# Designing a minibinder against a Ruminobacter DUF416 protein

A tyrosine with a tiny glycine for a neighbour marks one site on our target, a DUF416 domain-containing protein from Ruminobacter. Helices, loops and a short strand make up the surrounding surface. All structures and binding effects here are computed, and only experiments could confirm them.

Target sequence: MAIFGEKFYKMLNELKPWQQSLFALTLAHRQSPNFLLFAEVTEDHEAKKDFQNILNTMWEFHTDKENHINLENLLETLEKHIPDIDDDSPYGAYPALDACISLSQSINAIVNHFGEEAEHASSASICTVAKYLEFTEDAVYEDEELYDKQLIVEEMDYQINLLDRISKATRSPEFTNALRKECEELGCSNIGICID

Starting binder, 92 residues: RSRSRTKFRVAGRSPGESRRLLALLIVLFIVPTPKDDDDDELREAVASIVDALERFEGVDPAEVLRAAIAFLRRHRPDVSPRFIELLEEALR

Here is the predicted structure of the unmutated complex.
Amino acid sequence: MAIFGEKFYKMLNELKPWQQSLFALTLAHRQSPNFLLFAEVTEDHEAKKDFQNILNTMWEFHTDKENHINLENLLETLEKHIPDIDDDSPYGAYPALDACISLSQSINAIVNHFGEEAEHASSASICTVAKYLEFTEDAVYEDEELYDKQLIVEEMDYQINLLDRISKATRSPEFTNALRKECEELGCSNIGICID
Amino acid sequence: RSRSRTKFRVAGRSPGESRRLLALLIVLFIVPTPKDDDDDELREAVASIVDALERFEGVDPAEVLRAAIAFLRRHRPDVSPRFIELLEEALR
């Protein structure tokens, strides 16, 4: 869902591969309680374990420049757990899918370098909030109506701040660790699901 | 050592908003589609909802179930009436 202006997406698409990967990873970490709750209530223990391991491994990839992480294997493992949504799927499958999209884009930014990975992660995170609001308020919203929604404003402000920080950063373990620590301390997703 | 279960919580908001979020999480994550009216499947869905409530810290299950039933009646008229009855039975 493309809720931002063209300038924002241009800046996202101009980010270097490591920057796009970190942007998507940070969003994926923020979205992770949505996936982990879905995996927990569907008793998919392998999905829960694998998602968390992939998330942690991507943070390690960004902090340890001499590591030998097989990113293609991480992507294959993640793909096993992407929800296959159909008419019978519970709502929770949708935010879980979006979390997988963001995490897959973090990996893809390094492995494939298509150039729009950060934009795809941004859109997935916004889509989760928009769909949550429409579902919980039993409504269909035009984009103009979404701009006034508190959760949308919060998500947009989060992404604007994240883009600004990443675009100005020098690649370093210290910067990556600061992002990771902020995600761990916040512990809450874009729709208010929290894990300690 | 026994396998631990993940505990979740709902982010703080205005008064009453946290209960609404919990009711919605229960309904949205677990409620089967309108076509699923098999009594055994509906009972399993209710059991899963009750079990999921144990995942959330500081939650009164009866309070959340009452809010979930109210939400379904108001916003999801497509949901099986039998499912609502089973949720009400879980309160008792």
């Amino acid at each position: 869902m493309a809720i931002f202006g063209e300038k924002f997406y241009k800046m996202l698409n101009e980010l270097k591969p490591w920057q796009q990967s970190l942007f998507a990873l940070t969003l994926a970490h923020r979205q992770s309680p949505n996936f982990l709750l879905f995996a927990e209530v569907t008793e998919d223990h392998e999905a829960k374990k694998d998602f968390q391991n992939i998330l942690n491994t991507m943070w390690e990839f960004h902090t340890d420049k001499e590591n030998h992480i097989n990113l293609e294997n991480l992507l294959e493992t993640l793909e096993k757990h992407i929800p296959d949504i159909d008419d019978d799927s519970p709502y929770g499958a949708y935010p879980a899918l979006d979390a997988c999209i963001s995490l897959s884009q973090s990996i893809n930014a390094i492995v494939n370098h298509f150039g729009e990975e950060a934009e795809h992660a941004s859109s997935a995170s916004i889509c989760t909030v928009a769909k949550y609001l429409e579902f919980t308020e039993d409504a269909v919203y035009e984009d103009e109506e979404l701009y006034d929604k508190q959760l949308i404003v919060e998500e947009m402000d989060y992404q604007i701040n994240l883009l600004d920080r990443i675009s100005k950063a020098t690649r370093s373990p210290e910067f990556t660790n600061a992002l990771r620590k902020e995600c761990e301390e916040l512990g809450c997703s874009n729709i208010g699901i929290c894990i300690d | 050592r026994s396998r631990s279960r993940t505990k979740f919580r709902v982010a703080g908001r205005s008064p009453g908003e946290s209960r609404r979020l919990l009711a919605l999480l229960i309904v949205l994550f677990i409620v089967p589609t309108p076509k699923d009216d098999d009594d055994d499947e509906l009972r399993e869905a209710v059991a899963s909802i009750v079990d999921a409530l144990e995942r959330f810290e500081g939650v009164d299950p009866a309070e959340v179930l009452r809010a979930a039933i109210a939400f379904l009646r108001r916003h999801r008229p497509d949901v099986s009436p039998r499912f609502i009855e089973l949720l009400e039975e879980a309160l008792r």

Every mutation is in the binder. Each design is built on the running best, initially the starting binder, and compared with it.

## Design 1

Q: What happens with R5I in the opening loop and R9E in the binder's strand?

A: The modelled interaction gets weaker. Arg9 forms a salt bridge with target Asp196 and rests against Cys194. Glu9 keeps only the backbone hydrogen bond to Cys194, and a negative charge probably suits Asp196 poorly. Ile5 makes fuller contact with target Glu40 than Arg5 does, but binder Thr6 loses target Lys48 and Ile195. The starting binder remains the running best.

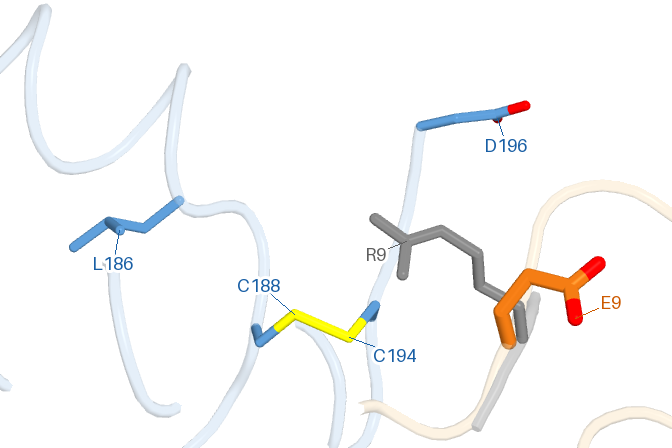
R9E near target Cys194 and Asp196, with the old side chain gray, the new one orange and target residues blue. Dashes in these pictures mark polar contacts in a single prediction; the text follows the consensus of the predictions, so the two can differ.

## Design 2

Q: How do L28G in the first helix and T33I in the following loop fare?

A: The prediction is essentially unchanged, so neither is kept. Gly28 gives up the leucine's contacts with target Tyr91 and Phe135 but preserves the backbone hydrogen bonds to Tyr91 and Gly92. Ile33 loses target Asp88, while binder Pro32 gains Pro90. Position 28 seems to work mainly through its backbone.

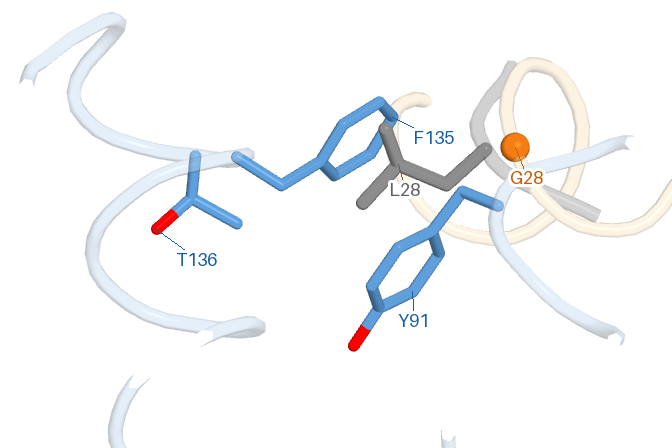
L28G beside target Tyr91, Phe135 and Thr136.

## Design 3

Q: What about R9A and V10K in the strand, A11N just beyond it and F29N in the first helix?

A: They are predicted to destabilize the complex severely, and are dropped. The binder cannot be placed reliably, so only the old contacts offer clues. Phe29 nestles among target Leu37, Phe38, Gly92, Pro95 and Ile193, a greasy pocket ill suited to asparagine. Arg9 and Ala11 hydrogen-bond to the target backbone, with Val10 between them. Any of these changes could contribute.

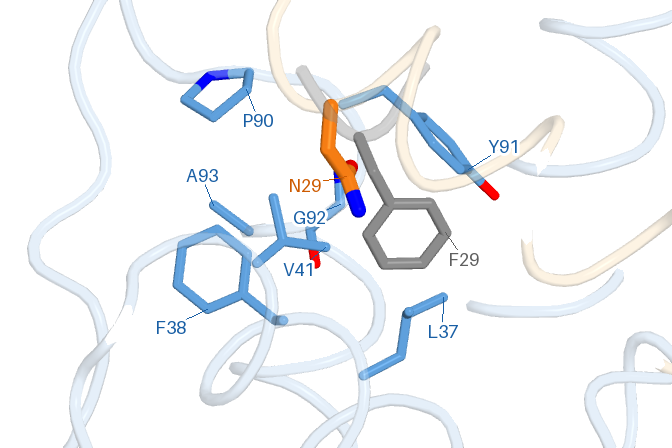
F29N among target Leu37, Phe38, Tyr91 and Gly92.

## Design 4

Q: What follows from R3Q and T6M, both in the opening loop?

A: The score hardly moves, and the running best stands. Gln3 loses the arginine's hydrogen bond to target His45. Met6 trades a hydrogen bond to target Lys48 for added side-chain contact with Leu36 and Lys48. Either these effects cancel or this loop contributes little.

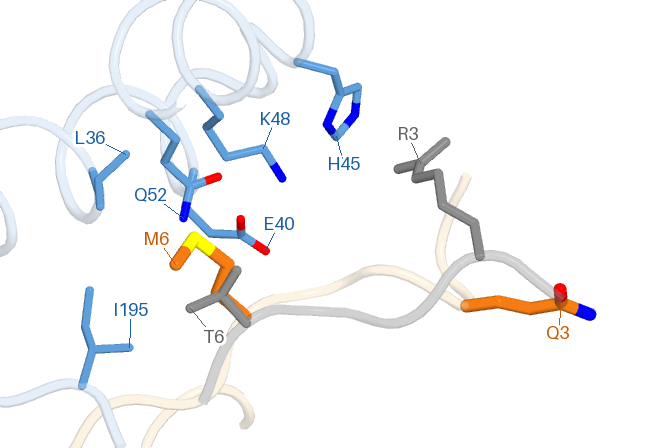
T6M and R3Q near target Leu36, His45, Lys48 and Ile195.

## Design 5

Q: What comes of R13P in a loop, L21R and L28G in the first helix, and H75E in the third?

A: This design is superior by the score and becomes the running best. The contacts do not explain why. Pro13 makes no lasting contact, Arg21 only grazes target Tyr132 where leucine sat against it, and Glu75 puts a negative charge near target Asp138. Gly28 again keeps its backbone hydrogen bonds. All four mutations carry forward, with none individually credited.

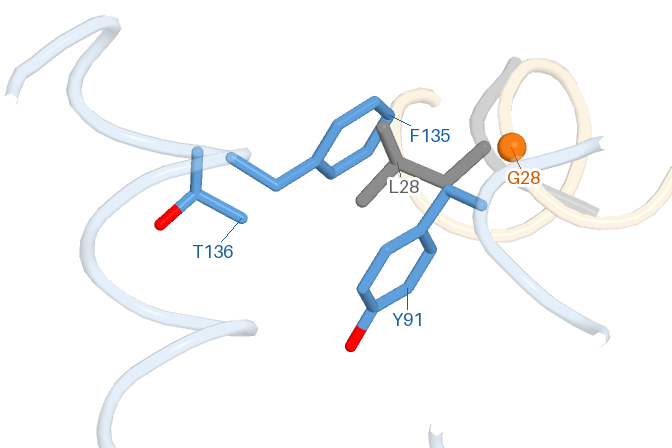
L28G next to target Tyr91 and Phe135.

## Design 6

Q: How does the binder take F8H in the strand, A11I after it, and L25F and F29Y in the first helix?

A: The set is expected to hurt badly and is discarded; no dependable pose emerges. Phe8 normally lies among target Leu36, Leu37, Ile193 and Ile195, where histidine would be more polar. Larger side chains may crowd the places where Ala11 meets target Gly92's counterpart by the strand, Gly192, and Leu25 meets Tyr132 and Ile193. Tyr29 would also bring a hydroxyl into the greasy pocket.

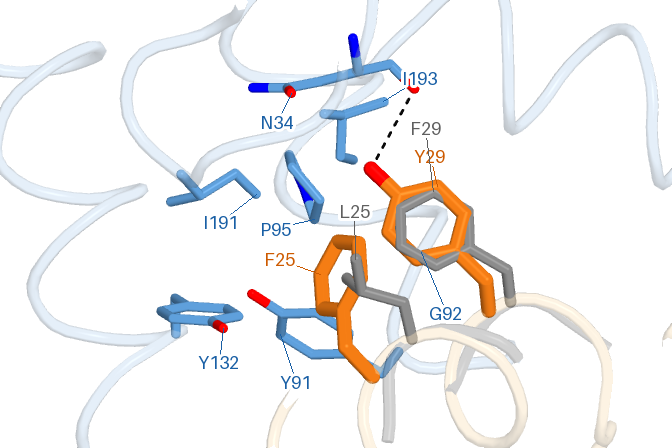
F29Y and L25F near target Tyr91, Pro95, Tyr132 and Ile193.

## Design 7

Q: What do R21M in the first helix and F56W in the loop after the second helix do?

A: The modelled interaction gets much weaker, so both are left behind. The contacts explain little: Met21 brushes target Tyr132 as arginine does, and Trp56 still touches Leu37. Binder Arg55 does lose its packing against target Glu40, perhaps displaced by the larger ring next door.

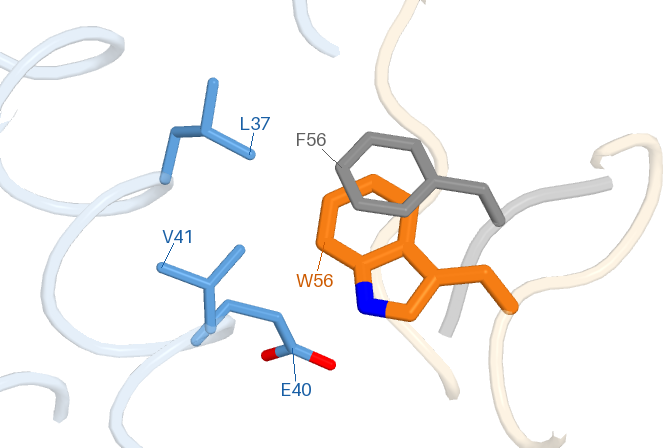
F56W near target Leu37, Glu40 and Val41, with the old binder overlaid on the new pose.

## Design 8

Q: Suppose R9L in the strand joins R20N, L24Y and L25Y in the first helix?

A: The result is far inferior by the score, lacks a trustworthy pose and is not kept. Leucine cannot replace the salt bridge from Arg9 to target Asp196, and asparagine may be too short to reach the Thr136 backbone as Arg20 does. The tyrosines may be too bulky where Leu24 meets target Thr136 and Leu25 meets Tyr132 and Ile193.

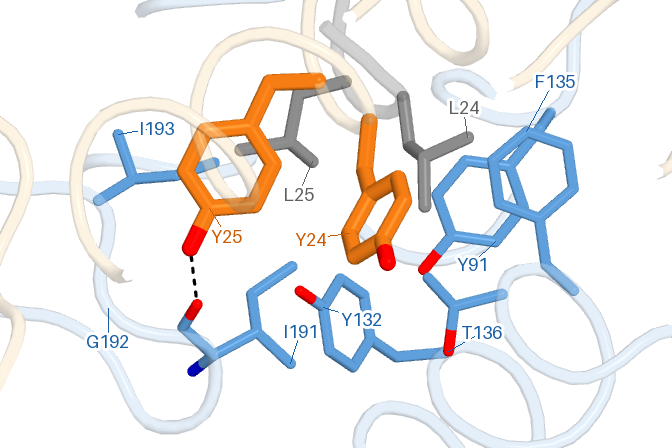
L25Y and L24Y facing target Tyr132, Phe135, Thr136 and Ile193.

## Design 9

Q: What is the effect of R20L in the first helix with F56V after the second?

A: The pair is predicted to destabilize the complex and is set aside. Leu20 cannot form the arginine's hydrogen bond to the target's Thr136 backbone, and the smaller Val56 no longer reaches target Leu37. A new backbone hydrogen bond between binder Lys7 and target Asp196 apparently does not compensate.

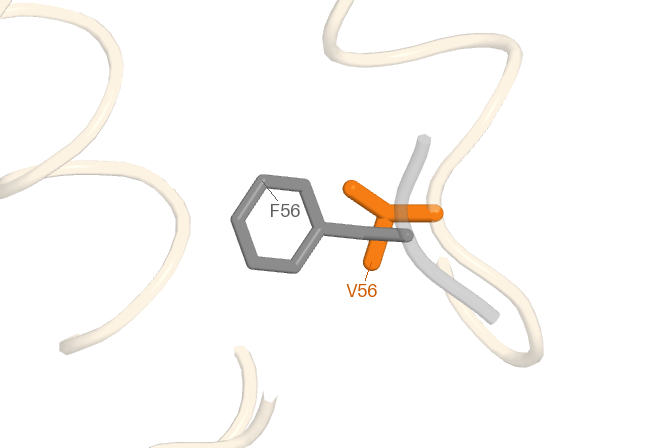
F56V, with the old binder overlaid on the new pose and no target residue near enough to draw.

## Design 10

Q: And V10N in the strand with F29L in the first helix?

A: These are expected to hurt greatly, leaving the binder's position uncertain and the running best unchanged. Val10 only skims target Gly192, whereas Phe29 fills the pocket by Leu37, Phe38 and Ile193. Leucine may be too small to replace that ring, though asparagine, which favors strands less than valine, could share the blame.

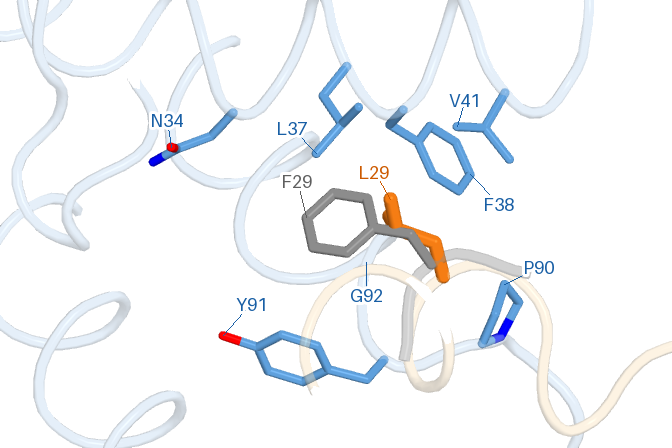
F29L beside target Leu37, Phe38, Tyr91 and Gly92.

## Design 11

Q: What if F8Y in the strand, F29Y in the first helix, and the loop mutations P32N and F56Y come together?

A: The modelled interaction becomes far weaker, with no credible pose, and none is retained. Each replaced phenylalanine touches target Leu37, and added hydroxyls may be hard to accommodate on that nonpolar surface. Pro32 has no stable contact, but removing it could loosen the loop.

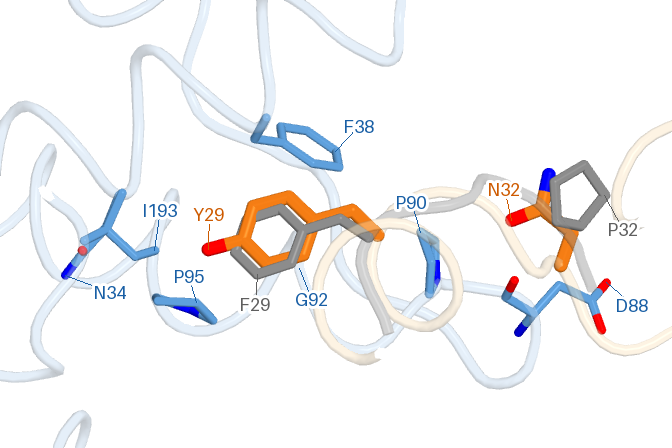
F29Y and P32N near target Phe38, Pro90, Gly92 and Pro95.

## Design 12

Q: Where do F8Y in the strand, L25M and G28D in the first helix, and V31P just after it lead?

A: They give a design that is inferior by the score and goes no further. Tyr8 hydrogen-bonds to the target's Leu36 backbone but loses packing against Leu36, Glu40 and Ile193. Asp28 touches target Tyr91 and Phe135 but loses the backbone hydrogen bond to Gly92. Met25 keeps the leucine's partners and Pro31 stays peripheral, so positions 8 and 28 are the likelier causes.

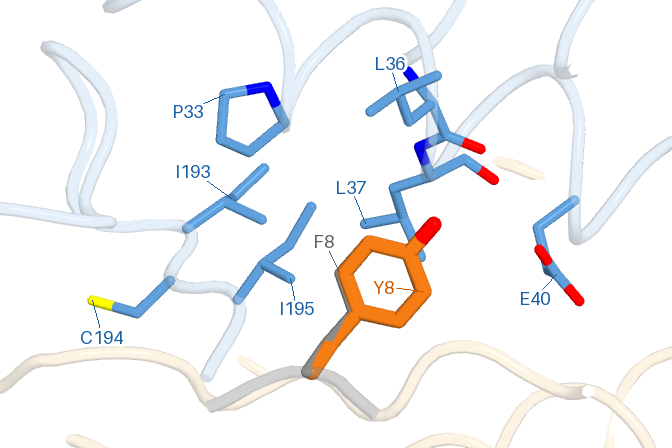
F8Y among target Leu36, Leu37, Glu40 and Ile195.

## Design 13

Q: How about F8V in the strand, A11F after it, and G28Y and F29W in the first helix?

A: This combination is predicted to destabilize the complex heavily, yields no reliable pose and is dropped. Valine would cover less of the target's Leu36 and Ile195 patch than Phe8. The other mutations add bulk where the binder approaches target Gly92 and Gly192 closely, so crowding is plausible.

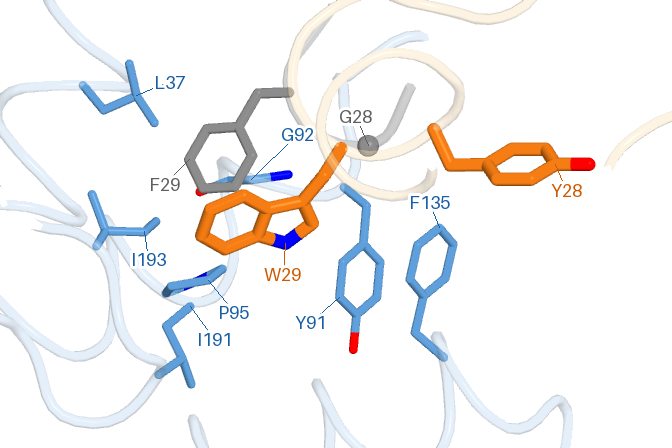
F29W and G28Y near target Tyr91, Gly92, Phe135 and Ile193.

## Design 14

Q: What results from the loop mutations A11D and F56M, plus R21Y and I30M in the first helix?

A: They are expected to hurt considerably and are not adopted. Without a convincing pose, the cause is unclear. Asp11 would put a charge where alanine fits against target Gly192, and Met56 removes the ring touching target Leu37. Arg21 and Ile30 have little target contact to lose.

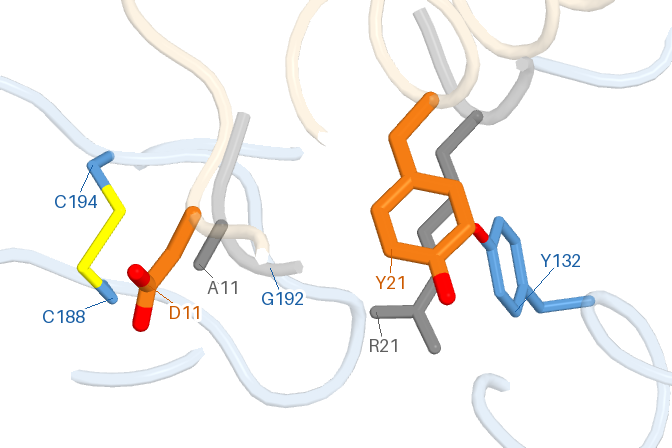
A11D and R21Y near target Tyr132, Gly192 and Cys194.

## Design 15

Q: What happens with L24T in the first helix and E57D in the loop after the second?

A: The modelled interaction gets stronger, making this the running best. Leu24 touches target Thr136, while Thr24 touches Phe135 too, and binder Phe71 gains contact with Thr136. Asp57, like the glutamate, sits near the similarly charged target Asp196. The shorter threonine may let the helices settle closer, although its effect is not isolated.

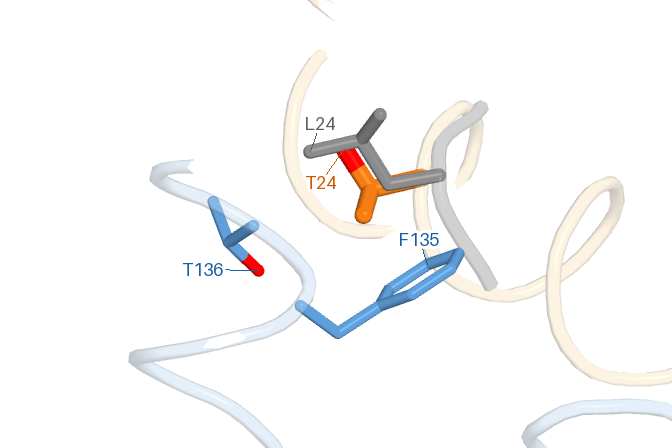
L24T against target Phe135 and Thr136.

## Design 16

Q: How do D57E, reversing that loop mutation, and E75R in the third helix fare?

A: They are predicted to stabilize the complex, and both enter the running best. Where Glu75 faces a like charge in target Asp138, Arg75 forms a salt bridge, and it also hydrogen-bonds to the Phe135 backbone. Glu57 no longer lingers near target Asp196. Elsewhere, binder Arg21 pairs with target Glu137 and binder Leu25 reaches Tyr91. Better charge matching is the likely explanation.

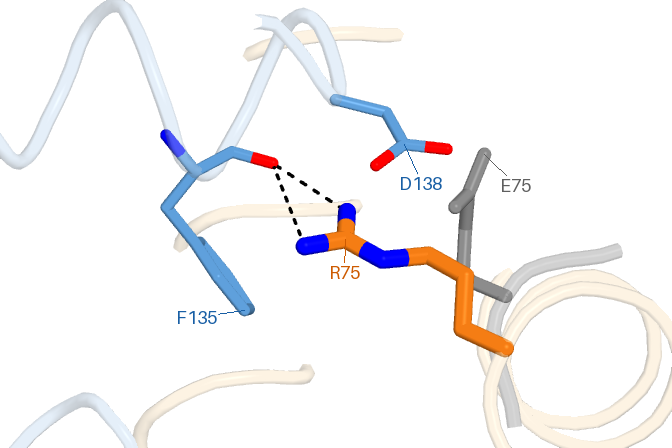
E75R beside target Phe135 and Asp138, with the old binder overlaid on the new pose.

## Design 17

Q: What about T24L in the first helix with R55V in the second?

A: The design is much inferior by the score, and the running best stands. Val55 loses the arginine's salt bridge to target Glu40, although binder Arg5 picks one up. Leu24 loses target Phe135, binder Arg21 loses Tyr132 and Glu137, and binder Leu25 loses Tyr91. The longer leucine may shift the helix, but either mutation could be responsible.

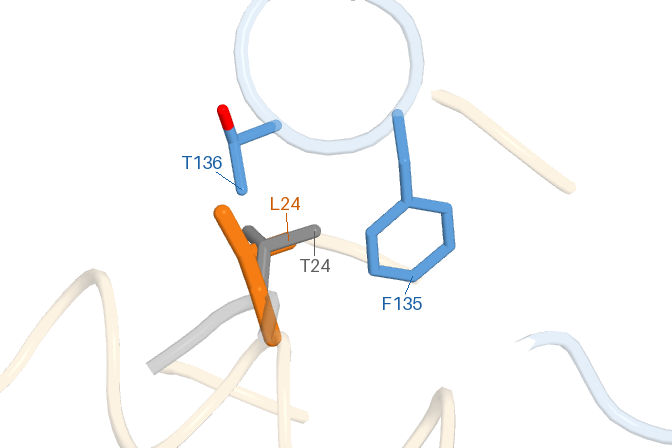
T24L facing target Phe135 and Thr136.

## What the target wants

Design 16 is the overall best, far superior to the start by the score and with a confidently predicted interface. Its net mutations are R13P, L21R, L24T, L28G and H75R.

Final binder: RSRSRTKFRVAGPSPGESRRRLATLIVGFIVPTPKDDDDDELREAVASIVDALERFEGVDPAEVLRAAIAFLRRRRPDVSPRFIELLEEALR

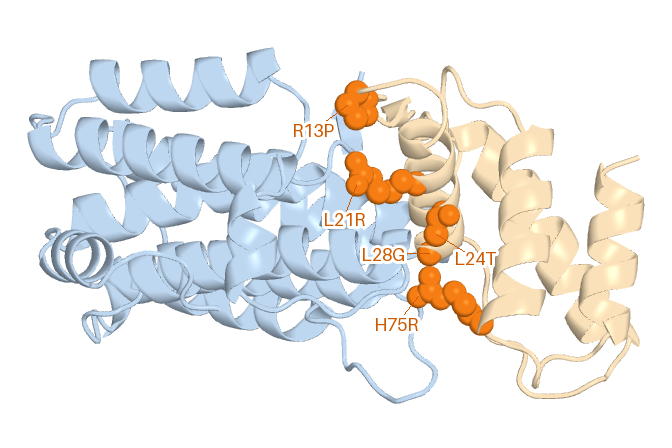
The final complex, with the target pale blue, the binder pale orange and side chains that differ from the start as orange spheres.

The predictions favor phenylalanines at binder positions 8, 29 and 56 around target Leu37, with Phe29 in the hydrophobic pocket and Leu25 against target Ile193. They favor small side chains where the chains come close: Ala11 at target Gly192, Thr24 at Phe135 and Thr136, and Gly28, whose backbone bonds to Tyr91 and Gly92. Binder Arg9 adds a backbone bond to target Cys194.

Around this core, the models prefer positive charges facing the target's acids: binder Arg21 at Glu137, Arg55 at Glu40, and Arg74 and Arg75 at Asp138. They argue against replacing the three phenylalanines, enlarging Ala11 or stripping those arginines. Because mutations always come in groups, each preference remains an inference.